# Antibody Fv edits against a KaiB domain-containing protein

The target was a KaiB domain-containing protein from Actinomycetes, possibly a single domain of a longer chain. Its site combined a largely nonpolar loop with a nearby strand and charged helical residues.

Target sequence: MVRDPVAYSFTLYVAGPTERSEAARANLRYLCETRVPGCYEIDVVDVTERPELAEEHRVLATPTVIRHTPPPERRVIGDLESQRSVRALGLPDQGGPPQKRQER

Starting Fv: VH: EVQLVESGAEVKKPGSSVKVSCKASGYTFTPYSIHWVRQAPGQGLEWMGGISPLYGDAYYAQKFQGRVTITADESTSTAYMELSSLRSEDTAVYYCARGERLDISRMRVWGQGTTVTVSS VL: QSALTQPASVSGSLGQSVTISCTGTSSDVEYLLQVSWYQQHPGKAPNLMIYETTRASGVSNRFSGSKSGNTASLTISGLQAEDEADYYCSSLTSSFTYVFGGGTKLTVL

A model of the two together, with the target as the first chain:
Amino acid sequence: MVRDPVAYSFTLYVAGPTERSEAARANLRYLCETRVPGCYEIDVVDVTERPELAEEHRVLATPTVIRHTPPPERRVIGDLESQRSVRALGLPDQGGPPQKRQER
Amino acid sequence: EVQLVESGAEVKKPGSSVKVSCKASGYTFTPYSIHWVRQAPGQGLEWMGGISPLYGDAYYAQKFQGRVTITADESTSTAYMELSSLRSEDTAVYYCARGERLDISRMRVWGQGTTVTVSS
Amino acid sequence: QSALTQPASVSGSLGQSVTISCTGTSSDVEYLLQVSWYQQHPGKAPNLMIYETTRASGVSNRFSGSKSGNTASLTISGLQAEDEADYYCSSLTSSFTYVFGGGTKLTVL
């Protein structure tokens, strides 16, 4: 059985279980579920435990979301509350035509 | 104790450049950003730019793009800000400030300020 | 002009409370990102008071920060003479830069 490849890959950098970090996680998941359901993965990195992982990706502040795929890479600081930050991630519009996946 | 100590006051002529130093001590220099903020007499705070010594990247307010250069020397734990093509409106106190690791918005530690006077 | 709008001045009597607002006025600060508040007495460097809604170390619990939409607020309760100072908000922009508000002069009557 062959599944479609994951089209959208993110890393969310947070600094512990703060209110803003929890909001960022919830908002990112909500956006992915509504705009690219089944076509995403999210990795969460807590920088209080492993700051070097964030530094390797040149993160300046937390929370920060990095979209690794599709190219080009996109980066957003904050909790994704604003429409501008959401647009910066480059996800499909919520009201646009459904994206076709190659099914097998 | 974490400290930032800036170089001394400067008097400059219009059209020249100034380079202010910011010597850091009491902490591991590289992971923490250094910012430059100025304040003209009777005016508010104005962010000029900053540098991440770890990444080697400098970033600038658009107003100063092309006139300001911010650098860091890890071996001496010192950051520098150079402002070129000086005008009278560049007369101000110039502060350096340290951000926190992976949180460049929290400027907790500030230098004492360097007065730069630009006059004919 | 600043992309963050603060009132030019506020005043209050000893023991009262005051609130200083900070509103994003450009697309770069539409939703305030990582807001901080600084206090500055004449001739001194700024002093960090609040980052997000957290008080900096050593800051009195008379100072509190809050945020709703595109407006952040600093509230000072139990006003004391030493609270008379200039207050600045700051925020990140979407371009990984900072902006300070224009500042608010607090007068204690």

Numbering is sequential along each chain, and binder residues are marked heavy or light. All structures and binding changes here were computed predictions, not laboratory observations.

At the start, heavy CDR-H3 lay along the target loop around V59 and L60, with heavy CDR-H2 beside target E55 and R58. The light chain reached target R20, I77 and R84.

## Step 1: heavy L102F

After heavy L102F, the binder was predicted to bind tighter. The leucine had rested against target V47, P51, A54, E55 and V59. Phenylalanine kept all but V59 and added a backbone-to-backbone hydrogen bond with target T62. The larger ring may have filled this mostly nonpolar patch better and settled CDR-H3, outweighing lost contacts between heavy R101 and target P51 and between light Y31 and target E81. This became the running best.

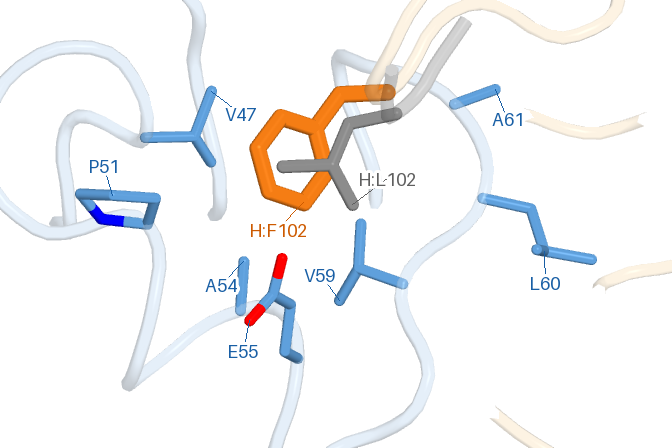
Heavy L102F is shown with the old side chain gray, the new one orange, and target residues including V47, P51 and A54 blue. Throughout, dashed lines are the polar contacts of just the one model drawn; the text follows the consensus of the predictions, so the two can differ.

## Step 2: heavy Y55W

Heavy Y55W left predicted affinity about level. Like tyrosine, tryptophan in CDR-H2 lay against target E55 and R58, and it added a hydrogen bond to the E55 backbone. Heavy Y59 lost target L60 and light L32 lost its bond to target R20, possibly offsetting that gain. The edit was not kept.

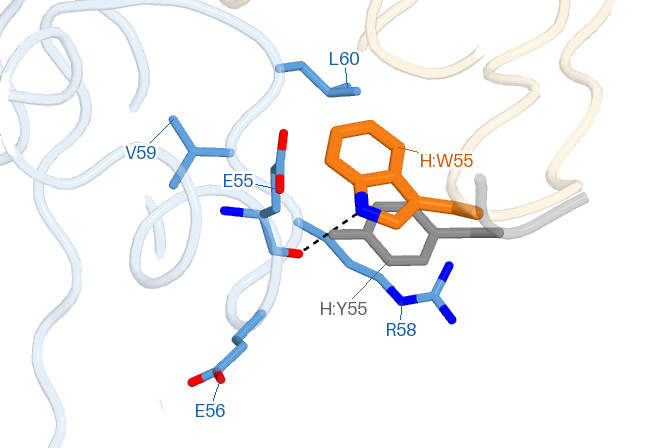
Heavy Y55W is shown beside target E55, R58 and L60.

## Step 3: heavy F102L, light L32K and L92R

With heavy F102L, light L32K and light L92R, the modelled grip on the target was far worse. The variant could not be placed reliably, and it was dropped. Heavy F102L alone would only have restored the starting design, so the light edits probably contributed. One put a charge where light L92 had met nonpolar target I77, and the other put lysine near positively charged target R20.

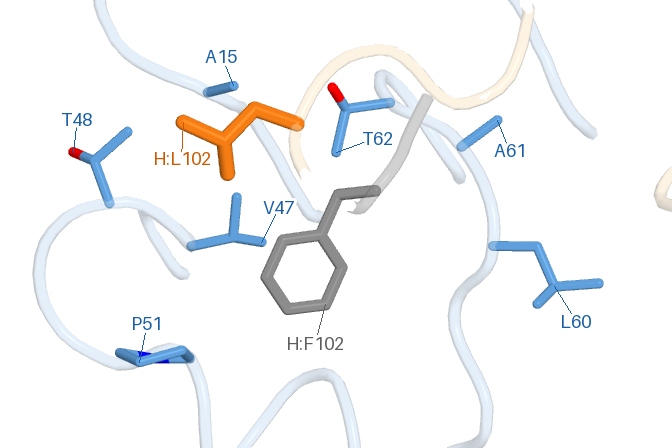
Heavy F102L is overlaid on the earlier design's pose, near target V47, P51 and T62.

## Step 4: heavy F102Q, light D28E and F96Y

When heavy F102Q, light D28E and light F96Y were made, binding was expected to be far poorer, and no dependable arrangement emerged. Glutamine brought a polar amide to the patch around target V47, a plausible cost. However, light F96 had contacted target I77 and light D28 had grazed target R84, and the effects could not be separated. None was carried forward.

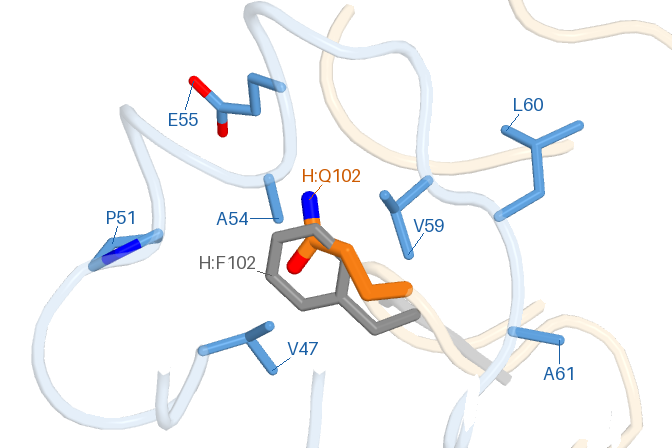
Heavy F102Q is shown with target V47, P51 and A54.

## Step 5: heavy F102L and I104S, light F96R

After heavy F102L, heavy I104S and light F96R, the binder was predicted to bind far more loosely, in an uncertain position. Heavy I104 had leaned on target L60, and light F96 on target I77. Making these side chains polar or charged while removing the heavy F102 ring probably stripped away too much hydrophobic contact. The running best stood.

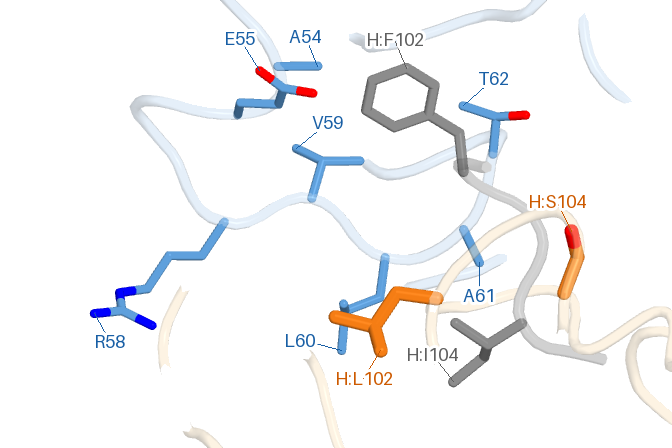
Heavy F102L and I104S are overlaid on the earlier design's pose, near target V59, L60 and T62.

## Step 6: heavy Y59A

Heavy Y59A maintained predicted affinity. The CDR-H2 tyrosine had touched target L60, whereas alanine made no lasting contact, and the backbone bond from light L32 to target R20 also disappeared. The ring seemed dispensable, perhaps because heavy I104 also covered target L60. The edit was set aside.

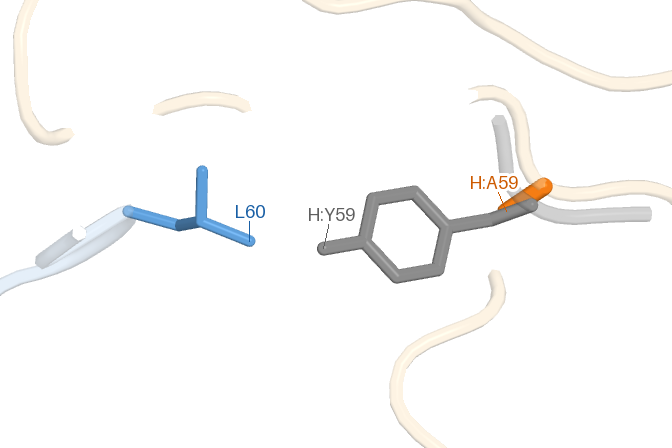
Heavy Y59A is shown beside target L60.

## Step 7: heavy F102R

With heavy F102R, the computed grip was far worse, and the edit was rejected. The new contacts could not be trusted, but this single change isolated the position. Phenylalanine had sat against target V47, P51 and A54, which offer little to compensate a buried charge. Nearby target E55 was apparently not enough to accommodate arginine.

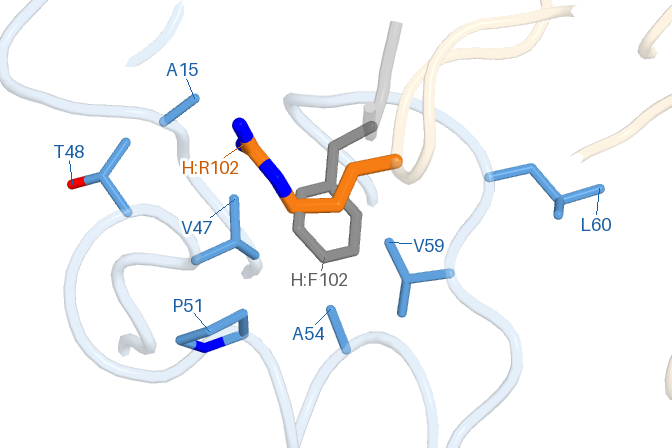
Heavy F102R is shown with target V47, P51, A54 and V59.

## Step 8: heavy R101F and F102M, light Q34Y

When heavy R101F, heavy F102M and light Q34Y were combined, predicted binding was far poorer. They removed the arginine that paired with target E55, replaced the neighbouring ring with a flexible chain, and added bulk near target R20. Without a reliable structure, the loss could not be traced to any one of them. All were dropped.

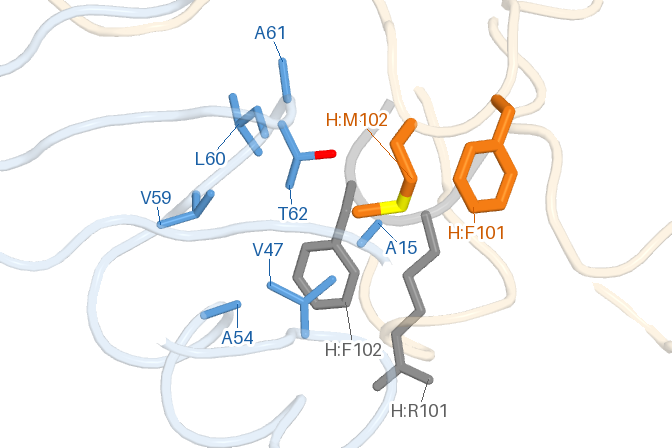
Heavy F102M and R101F are shown with target V47, A54 and V59.

## Step 9: heavy L54R

After heavy L54R, the binder was expected to bind much as before. Arginine retained this CDR-H2 position's contact with target E55 and added a salt bridge to it, while heavy D57 settled against target R58. The charge pair may have only repaid the cost of shedding water. The running best kept leucine.

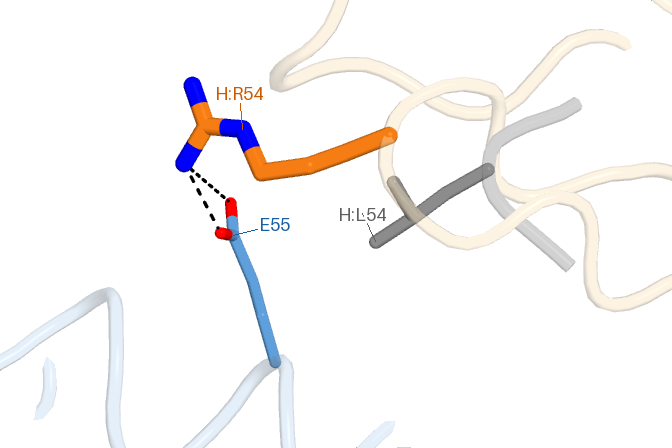
Heavy L54R is shown beside target E55.

## Step 10: light E52N

Light E52N left computed affinity about the same. The CDR-L2 glutamate's salt bridge with target R20 gave way to simple contact. Light Q34 gained a hydrogen bond to that arginine as light L32 lost one, suggesting that neutral polar partners could serve here too. The edit was not adopted.

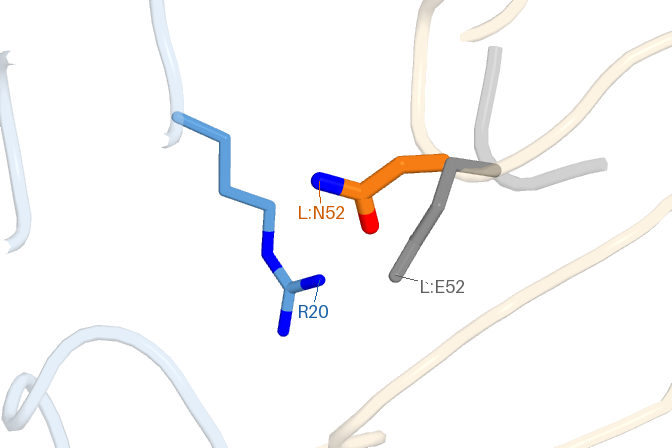
Light E52N is shown beside target R20.

## Step 11: heavy D103G

With heavy D103G, the predicted grip was far worse, and the binder had no well-defined placement. Aspartate had bonded to target L60 backbone to backbone, which glycine can also do in principle, so that contact alone did not explain the loss. Glycine's flexibility may have unsettled the CDR-H3 shape that presented the backbone. Aspartate stayed.

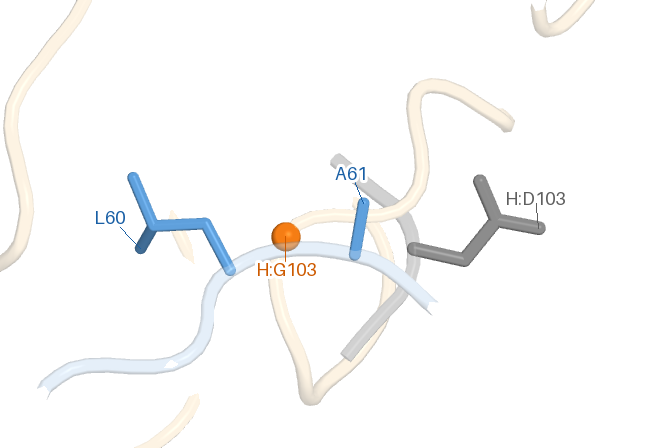
Heavy D103G is overlaid on the earlier design's pose, beside target L60 and A61.

## Step 12: light L32V

When light L32V was made, modelled binding was comparable. This CDR-L1 position exchanged its backbone hydrogen bond to target R20 for nonpolar contact with target I77, and light E30 came against target R84. The trade appeared roughly even, and the running best was unchanged.

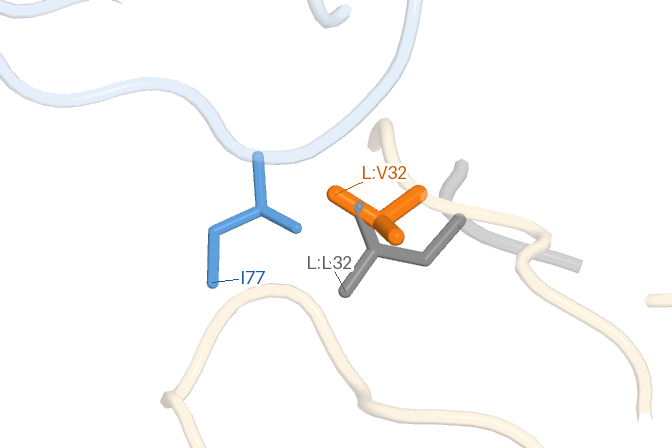
Light L32V is shown beside target I77.

## Step 13: heavy Y55F, light Y31S and L32D

After heavy Y55F, light Y31S and light L32D, the binder was predicted to bind more loosely. Heavy F55 kept target E55 and R58 and added L60. Light Y31 had lain against target R84 and S85, but serine only brushed target S82. Light D32 kept the backbone bond to target R20 and bonded to target S85, yet sat close to target D79. Charge repulsion and lost aromatic contact may both have mattered. The variant was dropped.

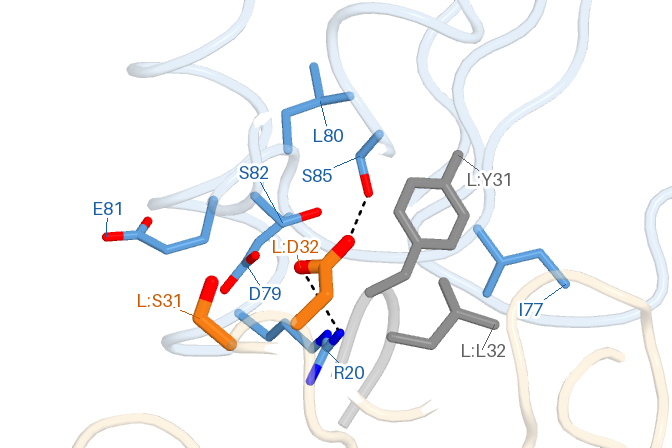
Light L32D and Y31S are shown near target R20, D79, S82 and S85, with the old binder overlaid on the new pose.

## Step 14: heavy R101I, light F96E and Y98I

Heavy R101I, light F96E and light Y98I together maintained predicted affinity. Heavy I101 gave up the salt bridge with target E55. In CDR-L3, light E96 still met target I77 and also reached L60, while light position 98 had no persistent contact before or after. Light Y31 gained target E81. Neither the salt bridge nor the light F96 ring seemed essential, although the edits could have compensated for each other. None was kept.

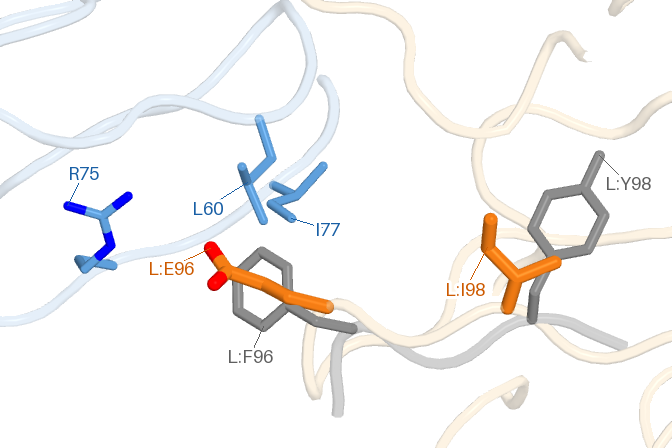
Light F96E and Y98I are shown with target L60, R75 and I77.

## Step 15: heavy S52I

With heavy S52I, the modelled grip was far better, and this became the running best. Serine and isoleucine both only skimmed target L60. Elsewhere, light F96 gained contact with target R75, heavy D57 lost its salt bridge with target R58, and light L32 lost its bond to target R20. These contacts did not explain so large a gain. The branched, nonpolar side chain may have steadied CDR-H2 or its neighbours.

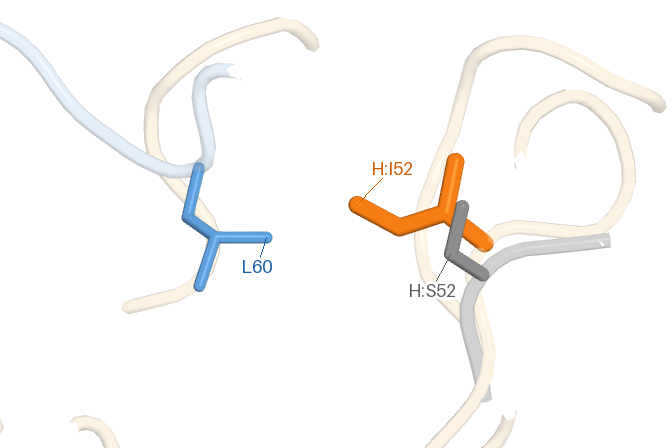
Heavy S52I is shown beside target L60.

## Step 16: heavy P31N, L54G and F102L

When heavy P31N, L54G and F102L were made, binding was expected to be far poorer, with no trustworthy bound structure. Heavy P31 had lightly touched target E55, and heavy L54 had rested against it. Removing proline and introducing glycine may have loosened CDR-H1 and CDR-H2, compounding the loss of the heavy F102 ring. The edits were discarded.

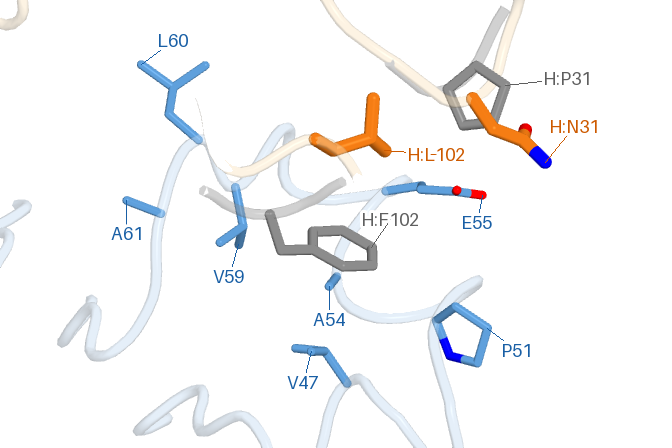
Heavy F102L and P31N are overlaid on the earlier design's pose, near target V47, P51 and E55.

## Step 17: light D28E, L33I and L92I

After light D28E, L33I and L92I, the binder was predicted to bind tighter. Light E28 gave up a marginal contact with target R84. Light I33 kept its backbone bond to target R20 and newly reached target I77, which light I92 still contacted. Light Q34 gained a hydrogen bond to target R20. A closer fit around these target residues was a plausible cause, though no edit was isolated. All three were carried forward.

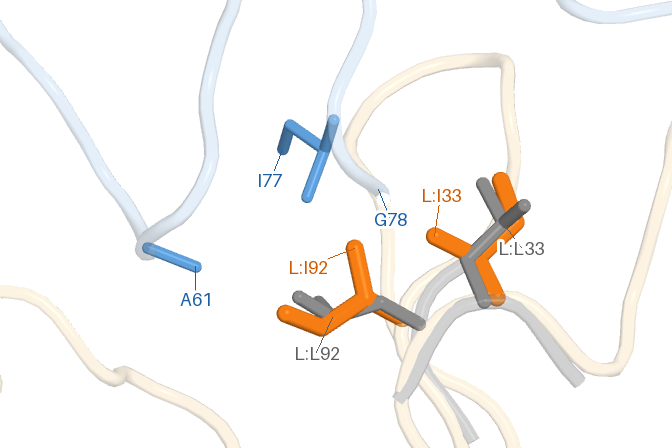
Light L33I and L92I are shown with target A61, I77 and G78.

## The overall best design

The step 17 design was best overall and was predicted to bind far better than the start. It carried heavy S52I and L102F with light D28E, L33I and L92I, and its interface was modelled with confidence.

Final Fv: VH: EVQLVESGAEVKKPGSSVKVSCKASGYTFTPYSIHWVRQAPGQGLEWMGGIIPLYGDAYYAQKFQGRVTITADESTSTAYMELSSLRSEDTAVYYCARGERFDISRMRVWGQGTTVTVSS VL: QSALTQPASVSGSLGQSVTISCTGTSSEVEYLIQVSWYQQHPGKAPNLMIYETTRASGVSNRFSGSKSGNTASLTISGLQAEDEADYYCSSITSSFTYVFGGGTKLTVL

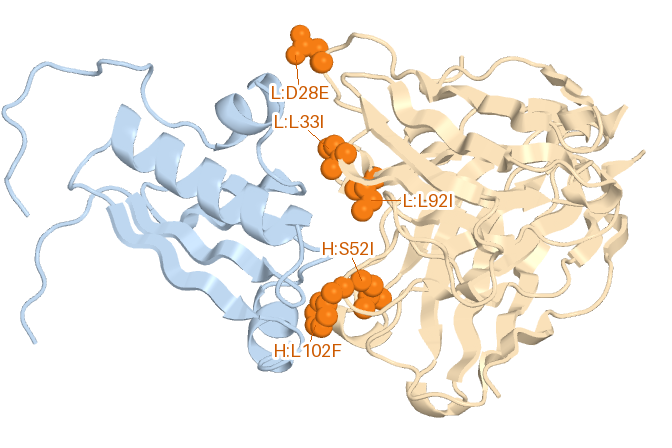
The final complex is shown with the target pale blue, the binder pale orange, and side chains that differ from the start as orange spheres.

## What this target wants from a binder

The predictions favored phenylalanine at heavy 102, against target V47, P51, A54, E55 and V59, within a CDR-H3 whose backbone bonded to target L60 and T62. They supported keeping aspartate at heavy 103 and, less directly, a hydrophobic side chain at heavy 104. In CDR-H2, they strongly preferred isoleucine to serine at heavy 52, while either tyrosine or tryptophan served at heavy 55.

On the light chain, the favored combination placed isoleucines at 33 and 92 against target I77, with polar partners at light 34 and 52 for target R20. Adding or removing an individual salt bridge made little predicted difference.

The clearest things to avoid were arginine at heavy 102 and glycine at heavy 103. Evidence from combined edits also argued, less firmly, against glutamine at heavy 102, a positive charge at light 92, and an acidic residue at light 32 near target D79.